Designing a nanobody against an archaeal DUF1922 protein

The surface this nanobody covers includes a cysteine-bearing loop with an exposed glutamate, bordered by lysines and arginines. It belongs to the DUF1922 domain-containing protein of Candidatus Bathyarchaeota archaeon. The structures and binding effects described here may be plausible, but they are only predicted, not measured.

Target sequence: MSKRQFKIYKCPECGRLSLTSSSKSAKCPYCSTVVHLTPSRILARFQNAREASEYLKRLKSRKSEFKML

Starting nanobody: QVQLQESGGGLVQAGGSLRLSCAASGNSISLYVVGWYRQAPGKERELVASIYRKGNTDYADSVKGRFTISRDNAKNTVYLQMNSLKPEDTAVYYCAARDPGVDYYGDDYESNYQYWGQGTQVTVSS

Modelled complex:
């Protein structure tokens, strides 16, 4: 079985959080912007999709700002 | 490229409402991510609301359910409707704008915002 890295990213055009396994770019499912996945746009990385999805749900319910330090 | 001017601040009783306006000139406000920041005396500026170029909005936990950011492209103006005001909302409120792609260290980082208004005072008395 191949391993994939699942990323949570923020679309720069609409600010919404989304999940992708893509390495370079992803199409935002909300506004259709093709997002270049720069480090500042990737909030978290996971080895499995379920873990990433659960994390994303928590972020959306908190509506907290994420700052990279 | 864009000049911002806030208005609508003032003195209001706790529980009251105010609507702040951020009028833009020199360019269309719809090209930017627009945020409302506030700064109480002796405190750092904090982002309280943002509206993205594509229209999605985001809010600080301290103002969720009470404040609403909106944009009127025909008037080239961004608004902050502030309801159920509390004394702790007392601050100078600033309108700020950035390009969507200028998002180093996250999209909320203050230094990403290149264009700022001069601020409007909001005072909430108990």
């Amino acid at each position: 079985m191949s391993k994939r890295q699942f990323k949570i990213y923020k679309c720069p055009e609409c600010g919404r959080l989304s999940l992708t396994s893509s390495s370079k770019s992803a199409k935002c499912p909300y506004c259709s912007t093709v997002v270049h996945l720069t480090p500042s746009r990737i909030l978290a990385r996971f080895q499995n999709a379920r873990e990433a999805s659960e994390y994303l749900k928590r972020l959306k319910s908190r509506k907290s700002e994420f700052k990279m330090l | 490229q864009v000049q911002l001017q806030e208005s609508g601040g003032g003195l209001v009783q706790a529980g009251g409402s105010l609507r702040l306006s951020c009028a833009a000139s020199g360019n269309s406000i719809s090209l930017y991510v627009v945020g409302w920041y506030r700064q109480a005396p002796g405190k750092e500026r904090e982002l309280v609301a943002s509206i993205y170029r594509k229209g999605n909005t985001d809010y600080a936990d301290s103002v969720k359910g009470r404040f609403t950011i909106s944009r009127d492209n025909a008037k080239n103006t961004v608004y902050l409707q502030m309801n159920s005001l509390k004394p702790e909302d007392t601050a100078v409120y600033y309108c700020a704008a950035r390009d969507p792609g200028v998002d180093y260290y996250g999209d909320d980082y203050e230094s990403n915002y290149q264009y700022w208004g001069q601020g409007t005072q909001v005072t909430v008395s108990s």

Numbering is sequential along each chain, without an antibody scheme. All replacements are in the binder, and each mutant is built from and compared with the current lead, initially the starting nanobody.

Problem. D108, in the binder's CDR3 loop, has no steady contact with the target. What does the charge reversal D108K do?

Solution. Computed binding goes down, and the starting design stays. The mutant cannot be placed reliably on the target, so contacts offer no explanation, though added positive charge may suit this basic surface poorly.

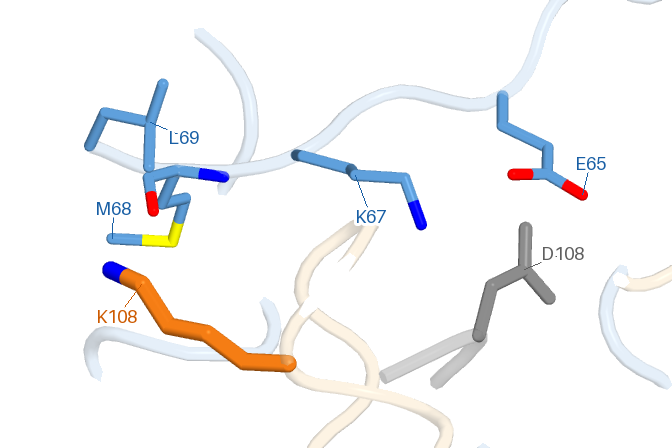
D108K is shown with the old side chain in gray, the new one in orange, and target E65, K67, M68 and L69 in blue. In every panel, a dashed line is a polar contact in that particular model; the description keeps to bonds found in a majority of the models.

Problem. Binder D107 in CDR3 rests against target K10 and forms a salt bridge with it. How does D107Y fare?

Solution. The score is about level, and the current lead is unchanged. Y107 lies against target F66 and M68, and binder Y105 gains a backbone hydrogen bond to target S40. These gains may offset the lost salt bridges to target K10 and, from binder D103, to target R41.

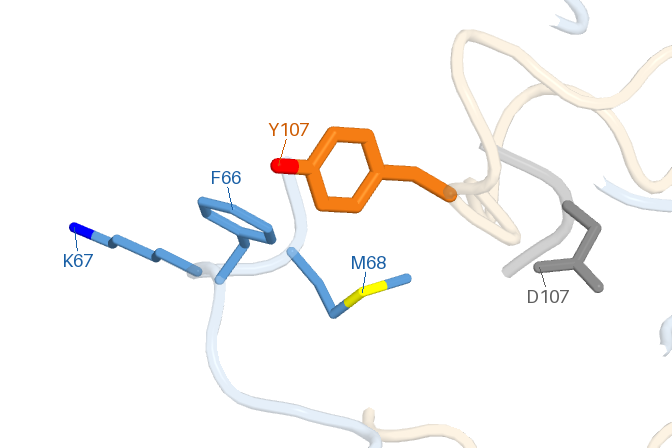
D107Y appears with target F66, K67 and M68.

Problem. Binder D103 in CDR3 forms a salt bridge with target R41, while its backbone hydrogen-bonds to target S40. What follows from D103Y?

Solution. The mutant is inferior by the score and is dropped. Its placement is uncertain, but tyrosine cannot supply the charge that paired with the arginine, a likely cost.

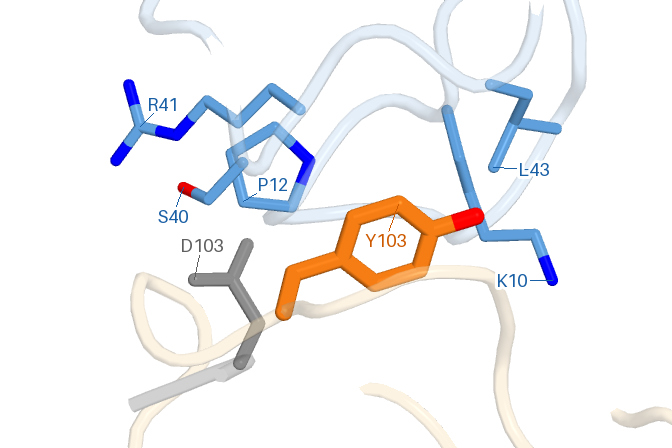
D103Y is drawn with target K10, S40 and R41.

Problem. Binder G101 in CDR3 only grazes target R41. What happens with the much bulkier G101Y?

Solution. Computed binding goes up sharply, making this the current lead. Y101 lies against target P12 and E13, hydrogen-bonds to that glutamate, and bonds through its backbone to target R41. Binder P100 loses its packing against target E13, but the tyrosine apparently fills space that glycine left unused.

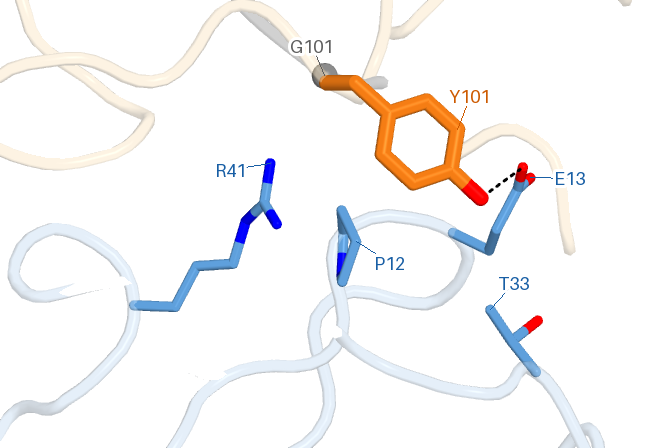
G101Y appears with target P12, E13, T33 and R41.

Problem. Binder D58 in CDR2 pairs with target K63, binder Y101 hydrogen-bonds to target E13, and binder D107 pairs with target K10. What do D58P, Y101F and D107R do together?

Solution. By the score this mutant is far inferior, and it is discarded. No dependable pose emerges. Proline may strain the backbone, phenylalanine lacks the hydroxyl, and arginine may repel the lysine, but their effects cannot be separated.

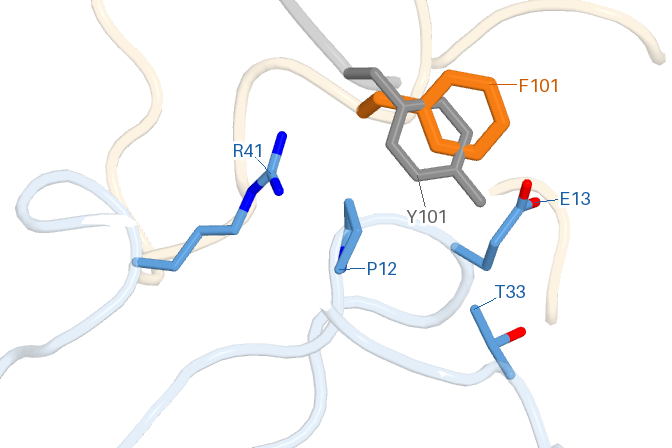
Y101F is shown with target P12, E13 and R41.

Problem. In CDR2, R53 holds target E13 by a salt bridge and a backbone hydrogen bond, while binder N56 contacts target C14, R16 and K67. In CDR3, P100 brushes target P12 and E13. How does the combination R53S, N56V and P100V compare?

Solution. Computed binding goes down steeply, so the current lead stands. The binding geometry is unresolved. Losing polar contacts and proline's rigidity could both contribute.

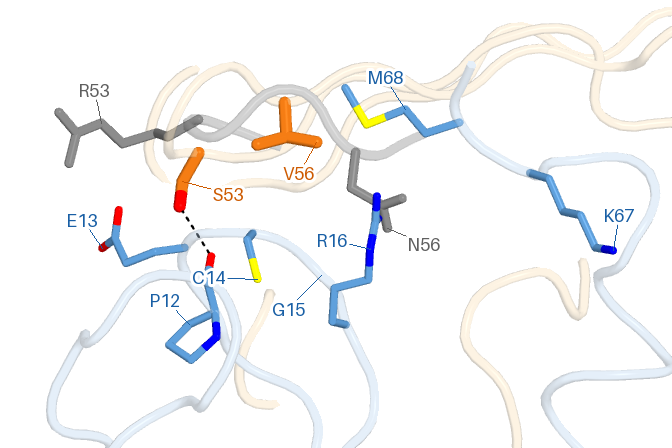
N56V and R53S appear with target E13, C14, R16 and K67.

Problem. Binder D58 pairs with target K63, its neighbor Y59 has no steady contact, and binder D103 engages target S40 and R41. What comes of D58Q, Y59G and D103F?

Solution. The result is inferior by the score and is not kept. The binder shifts, bringing Q58 and framework L47 against target F66, while G59 and F103 make only glancing contact. The lost salt bridges may be responsible, along with binder R98 approaching the like-charged target K10.

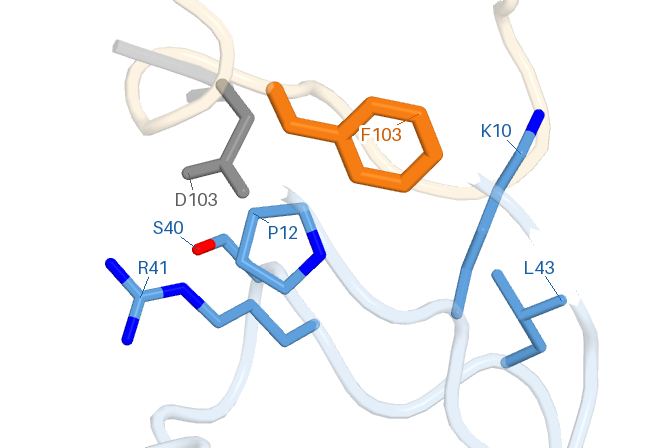
D103F is drawn with target K10, S40 and R41.

Problem. In CDR2, Y52 covers target E13, C14 and G15, and binder K54 touches target E13, C14 and C31. Binder D103 engages target S40 and R41. What is the effect of Y52N, K54Q and D103E?

Solution. Computed binding goes far down, and the current lead remains. The mutant finds no trustworthy placement. Removing the aromatic ring from the target loop is one plausible cause, although no replacement is tested alone here.

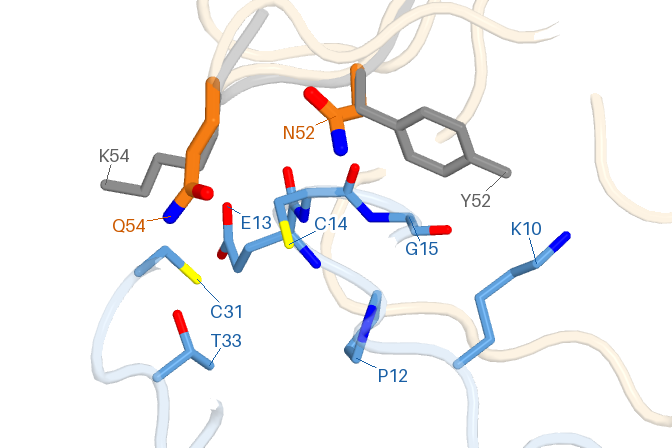
Y52N and K54Q appear with target E13, C14, G15 and C31.

Problem. Binder D107 still forms its salt bridge with target K10. What if D107G removes the side chain?

Solution. This mutant is superior by the score and becomes the current lead. G107 has no steady contact, but the backbone of binder G106 now hydrogen-bonds to target K10. Binder Y104 settles against target S40 as binder D103 loses its hydrogen bonds there. Glycine's flexibility probably lets CDR3 refit, which could explain why tyrosine at this position brought no gain.

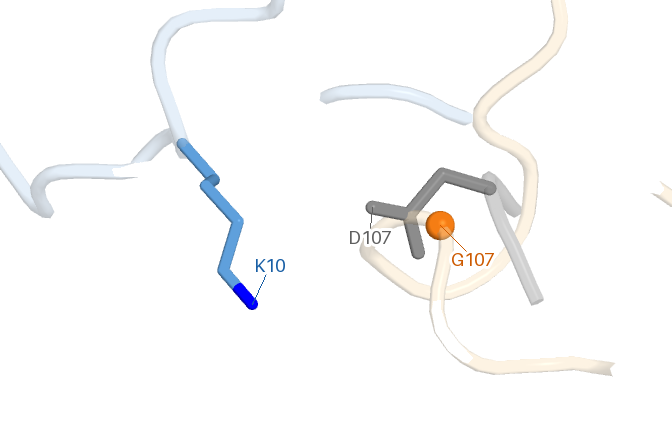
D107G is shown with target K10.

Problem. Binder I29 in CDR1 has no steady contact, binder D58 pairs with target K63 and K67, and binder Y104 leans on target S40. How do I29V, D58F and Y104K fare?

Solution. Computed binding goes up, and all three replacements enter the current lead. F58 spans target C14, G15, E65 and F66, linking the loop to the target's C-terminal tail. Binder L47 meets target F66, and the binder's Y59 backbone bonds to target E65, though binder N56 loses its hydrogen bonds. V29 still has no steady contact, and K104 still touches target S40. The new aromatic packing is a plausible contributor, but its share is not isolated.

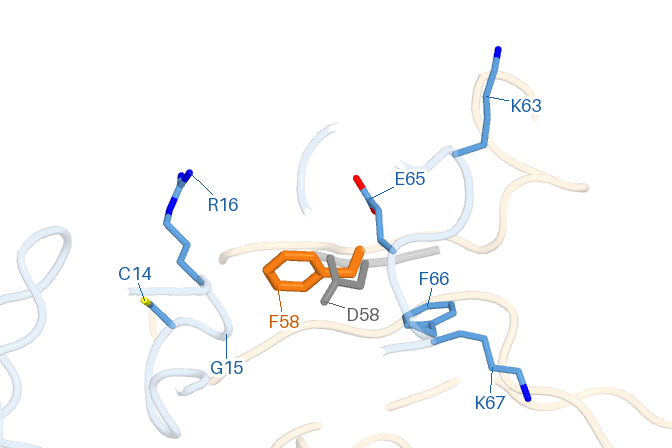
D58F appears with target C14, G15, E65 and F66.

Problem. Binder N56 now simply rests against target C14. What does the smaller N56S do?

Solution. It is inferior by the score, so asparagine stays. S56 hydrogen-bonds to the backbone of target C14, but binder F58 loses contact with that cysteine, and binder R53 and Y59 lose their backbone bonds to target E13 and E65. The local gain seems to cost the wider fit.

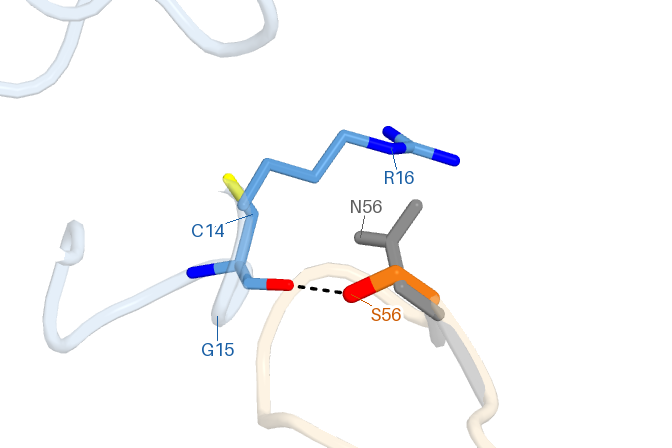
N56S is drawn with target C14, G15 and R16.

Problem. Binder Y52 covers target P12 through G15, binder F58 bridges loop and tail, and binder G106 bonds through its backbone to target K10. What follows from Y52R, F58L and G106T?

Solution. Computed binding goes down heavily, and none is carried forward. With no reliable pose, one can only suspect the loss of aromatic surface, the added positive charge or a stiffer CDR3.

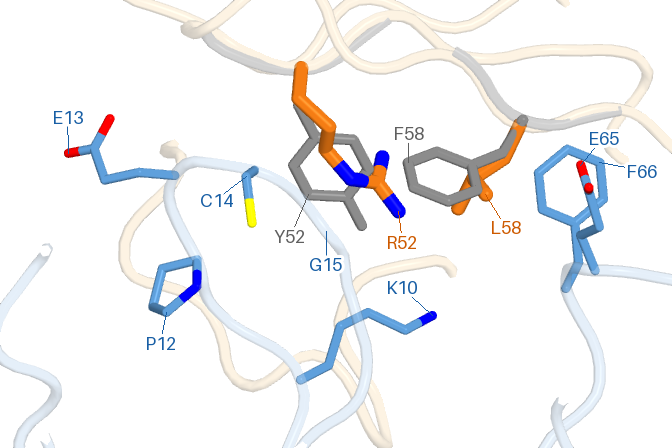
F58L and Y52R appear with target P12 through G15, E65 and F66.

Problem. Binder Y52 lies along target P12 through G15. What happens when Y52F removes just its hydroxyl?

Solution. The mutant is far inferior by the score, and tyrosine is retained. The complex cannot be modelled with confidence. The known packing contacts do not explain so large an effect, but a ring alone appears insufficient.

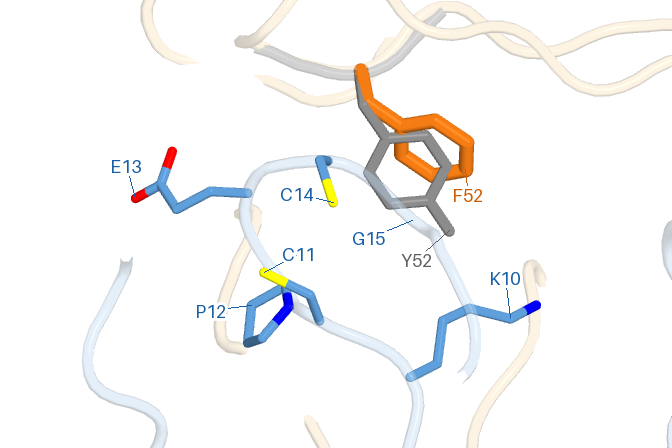
Y52F is shown with target K10 through G15.

Problem. Binder Y101 sits against target P12 and E13, with hydrogen bonds to target E13 and R41. How does Y101S, a hydroxyl without the ring, compare?

Solution. Computed binding goes down greatly, leaving the current lead in place. No clear pose results. Serine is probably too short to cover the proline and reach the glutamate, consistent with glycine's much poorer showing here.

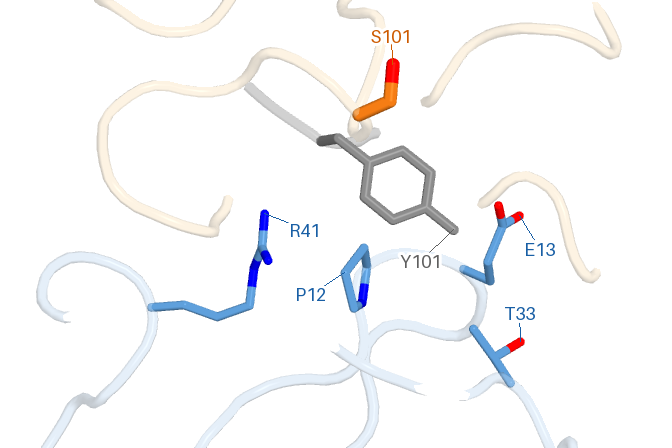
Y101S appears with target P12, E13 and R41.

Problem. Binder P100 nestles against target P12. What does P100D do?

Solution. The score marks it as far inferior, so proline stays. Although the mutant's placement is uncertain, aspartate may be repelled by nearby target E13 and may loosen the loop that presents binder Y101.

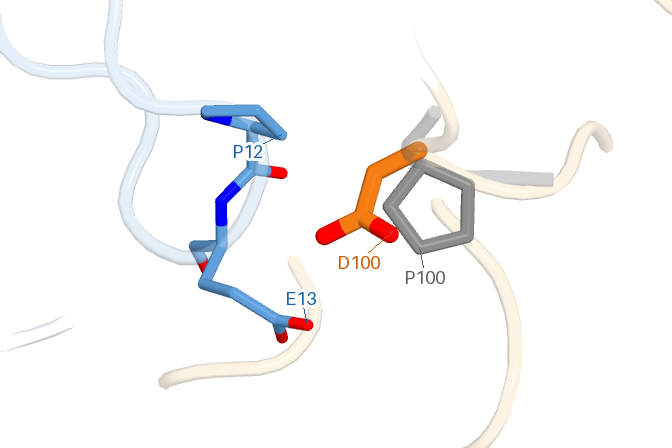
P100D is drawn with target P12 and E13.

Problem. Binder Y52 covers the target loop, binder F58 spans loop and tail, and the binder's Y59 backbone bonds to target E65. What comes of Y52W, F58I and Y59E?

Solution. Computed binding goes down by a wide margin, and the mutant is set aside. W52 stays on the loop but loses target E13, I58 only skims target F66, and E59 has no steady contact. Binder K64 also loses its salt bridge to target E65. A looser fit against the tail may contribute, though no single replacement can be blamed.

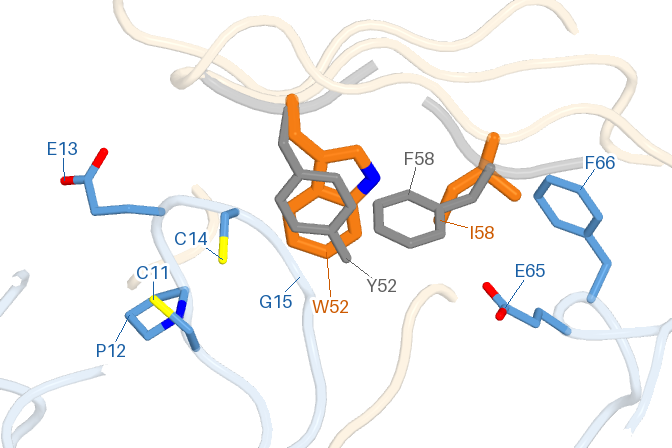
Y52W and F58I appear with target P12 through G15, E65 and F66.

The best design overall carries I29V, D58F, G101Y, Y104K and D107G, and is far superior to the start by the score, with a confidently predicted interface.

Final nanobody: QVQLQESGGGLVQAGGSLRLSCAASGNSVSLYVVGWYRQAPGKERELVASIYRKGNTFYADSVKGRFTISRDNAKNTVYLQMNSLKPEDTAVYYCAARDPYVDKYGGDYESNYQYWGQGTQVTVSS

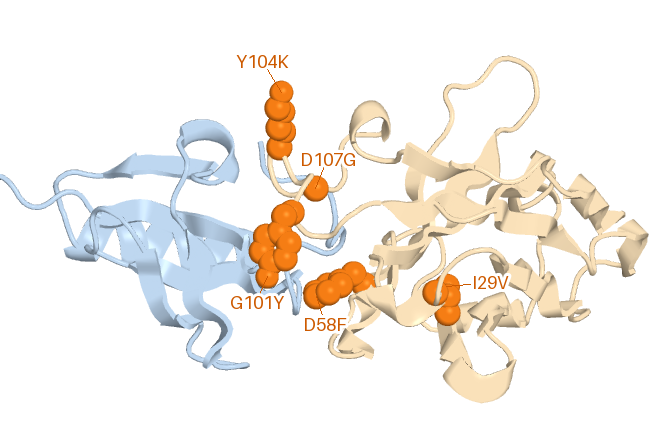
The whole final complex shows the target in pale blue, the binder in pale orange, and side chains that differ from the start as orange spheres.

The predictions favor a binder that covers the target's P12 to G15 segment with tyrosines at binder positions 52 and 101, supported by proline at 100 and by backbone hydrogen bonds from R53 and K54 to target E13. They favor asparagine over serine at binder position 56, aspartate at 103 facing target R41, and glycine at 107, with binder G106 and D108 engaging target K10. Phenylalanine at binder position 58 appears to suit the tail around target F66, alongside framework L47, though it is only tested in combination. The predictions argue against altering either tyrosine, placing an acid at binder position 100 or a lysine at 108, and gaining a local hydrogen bond at the expense of the surrounding fit.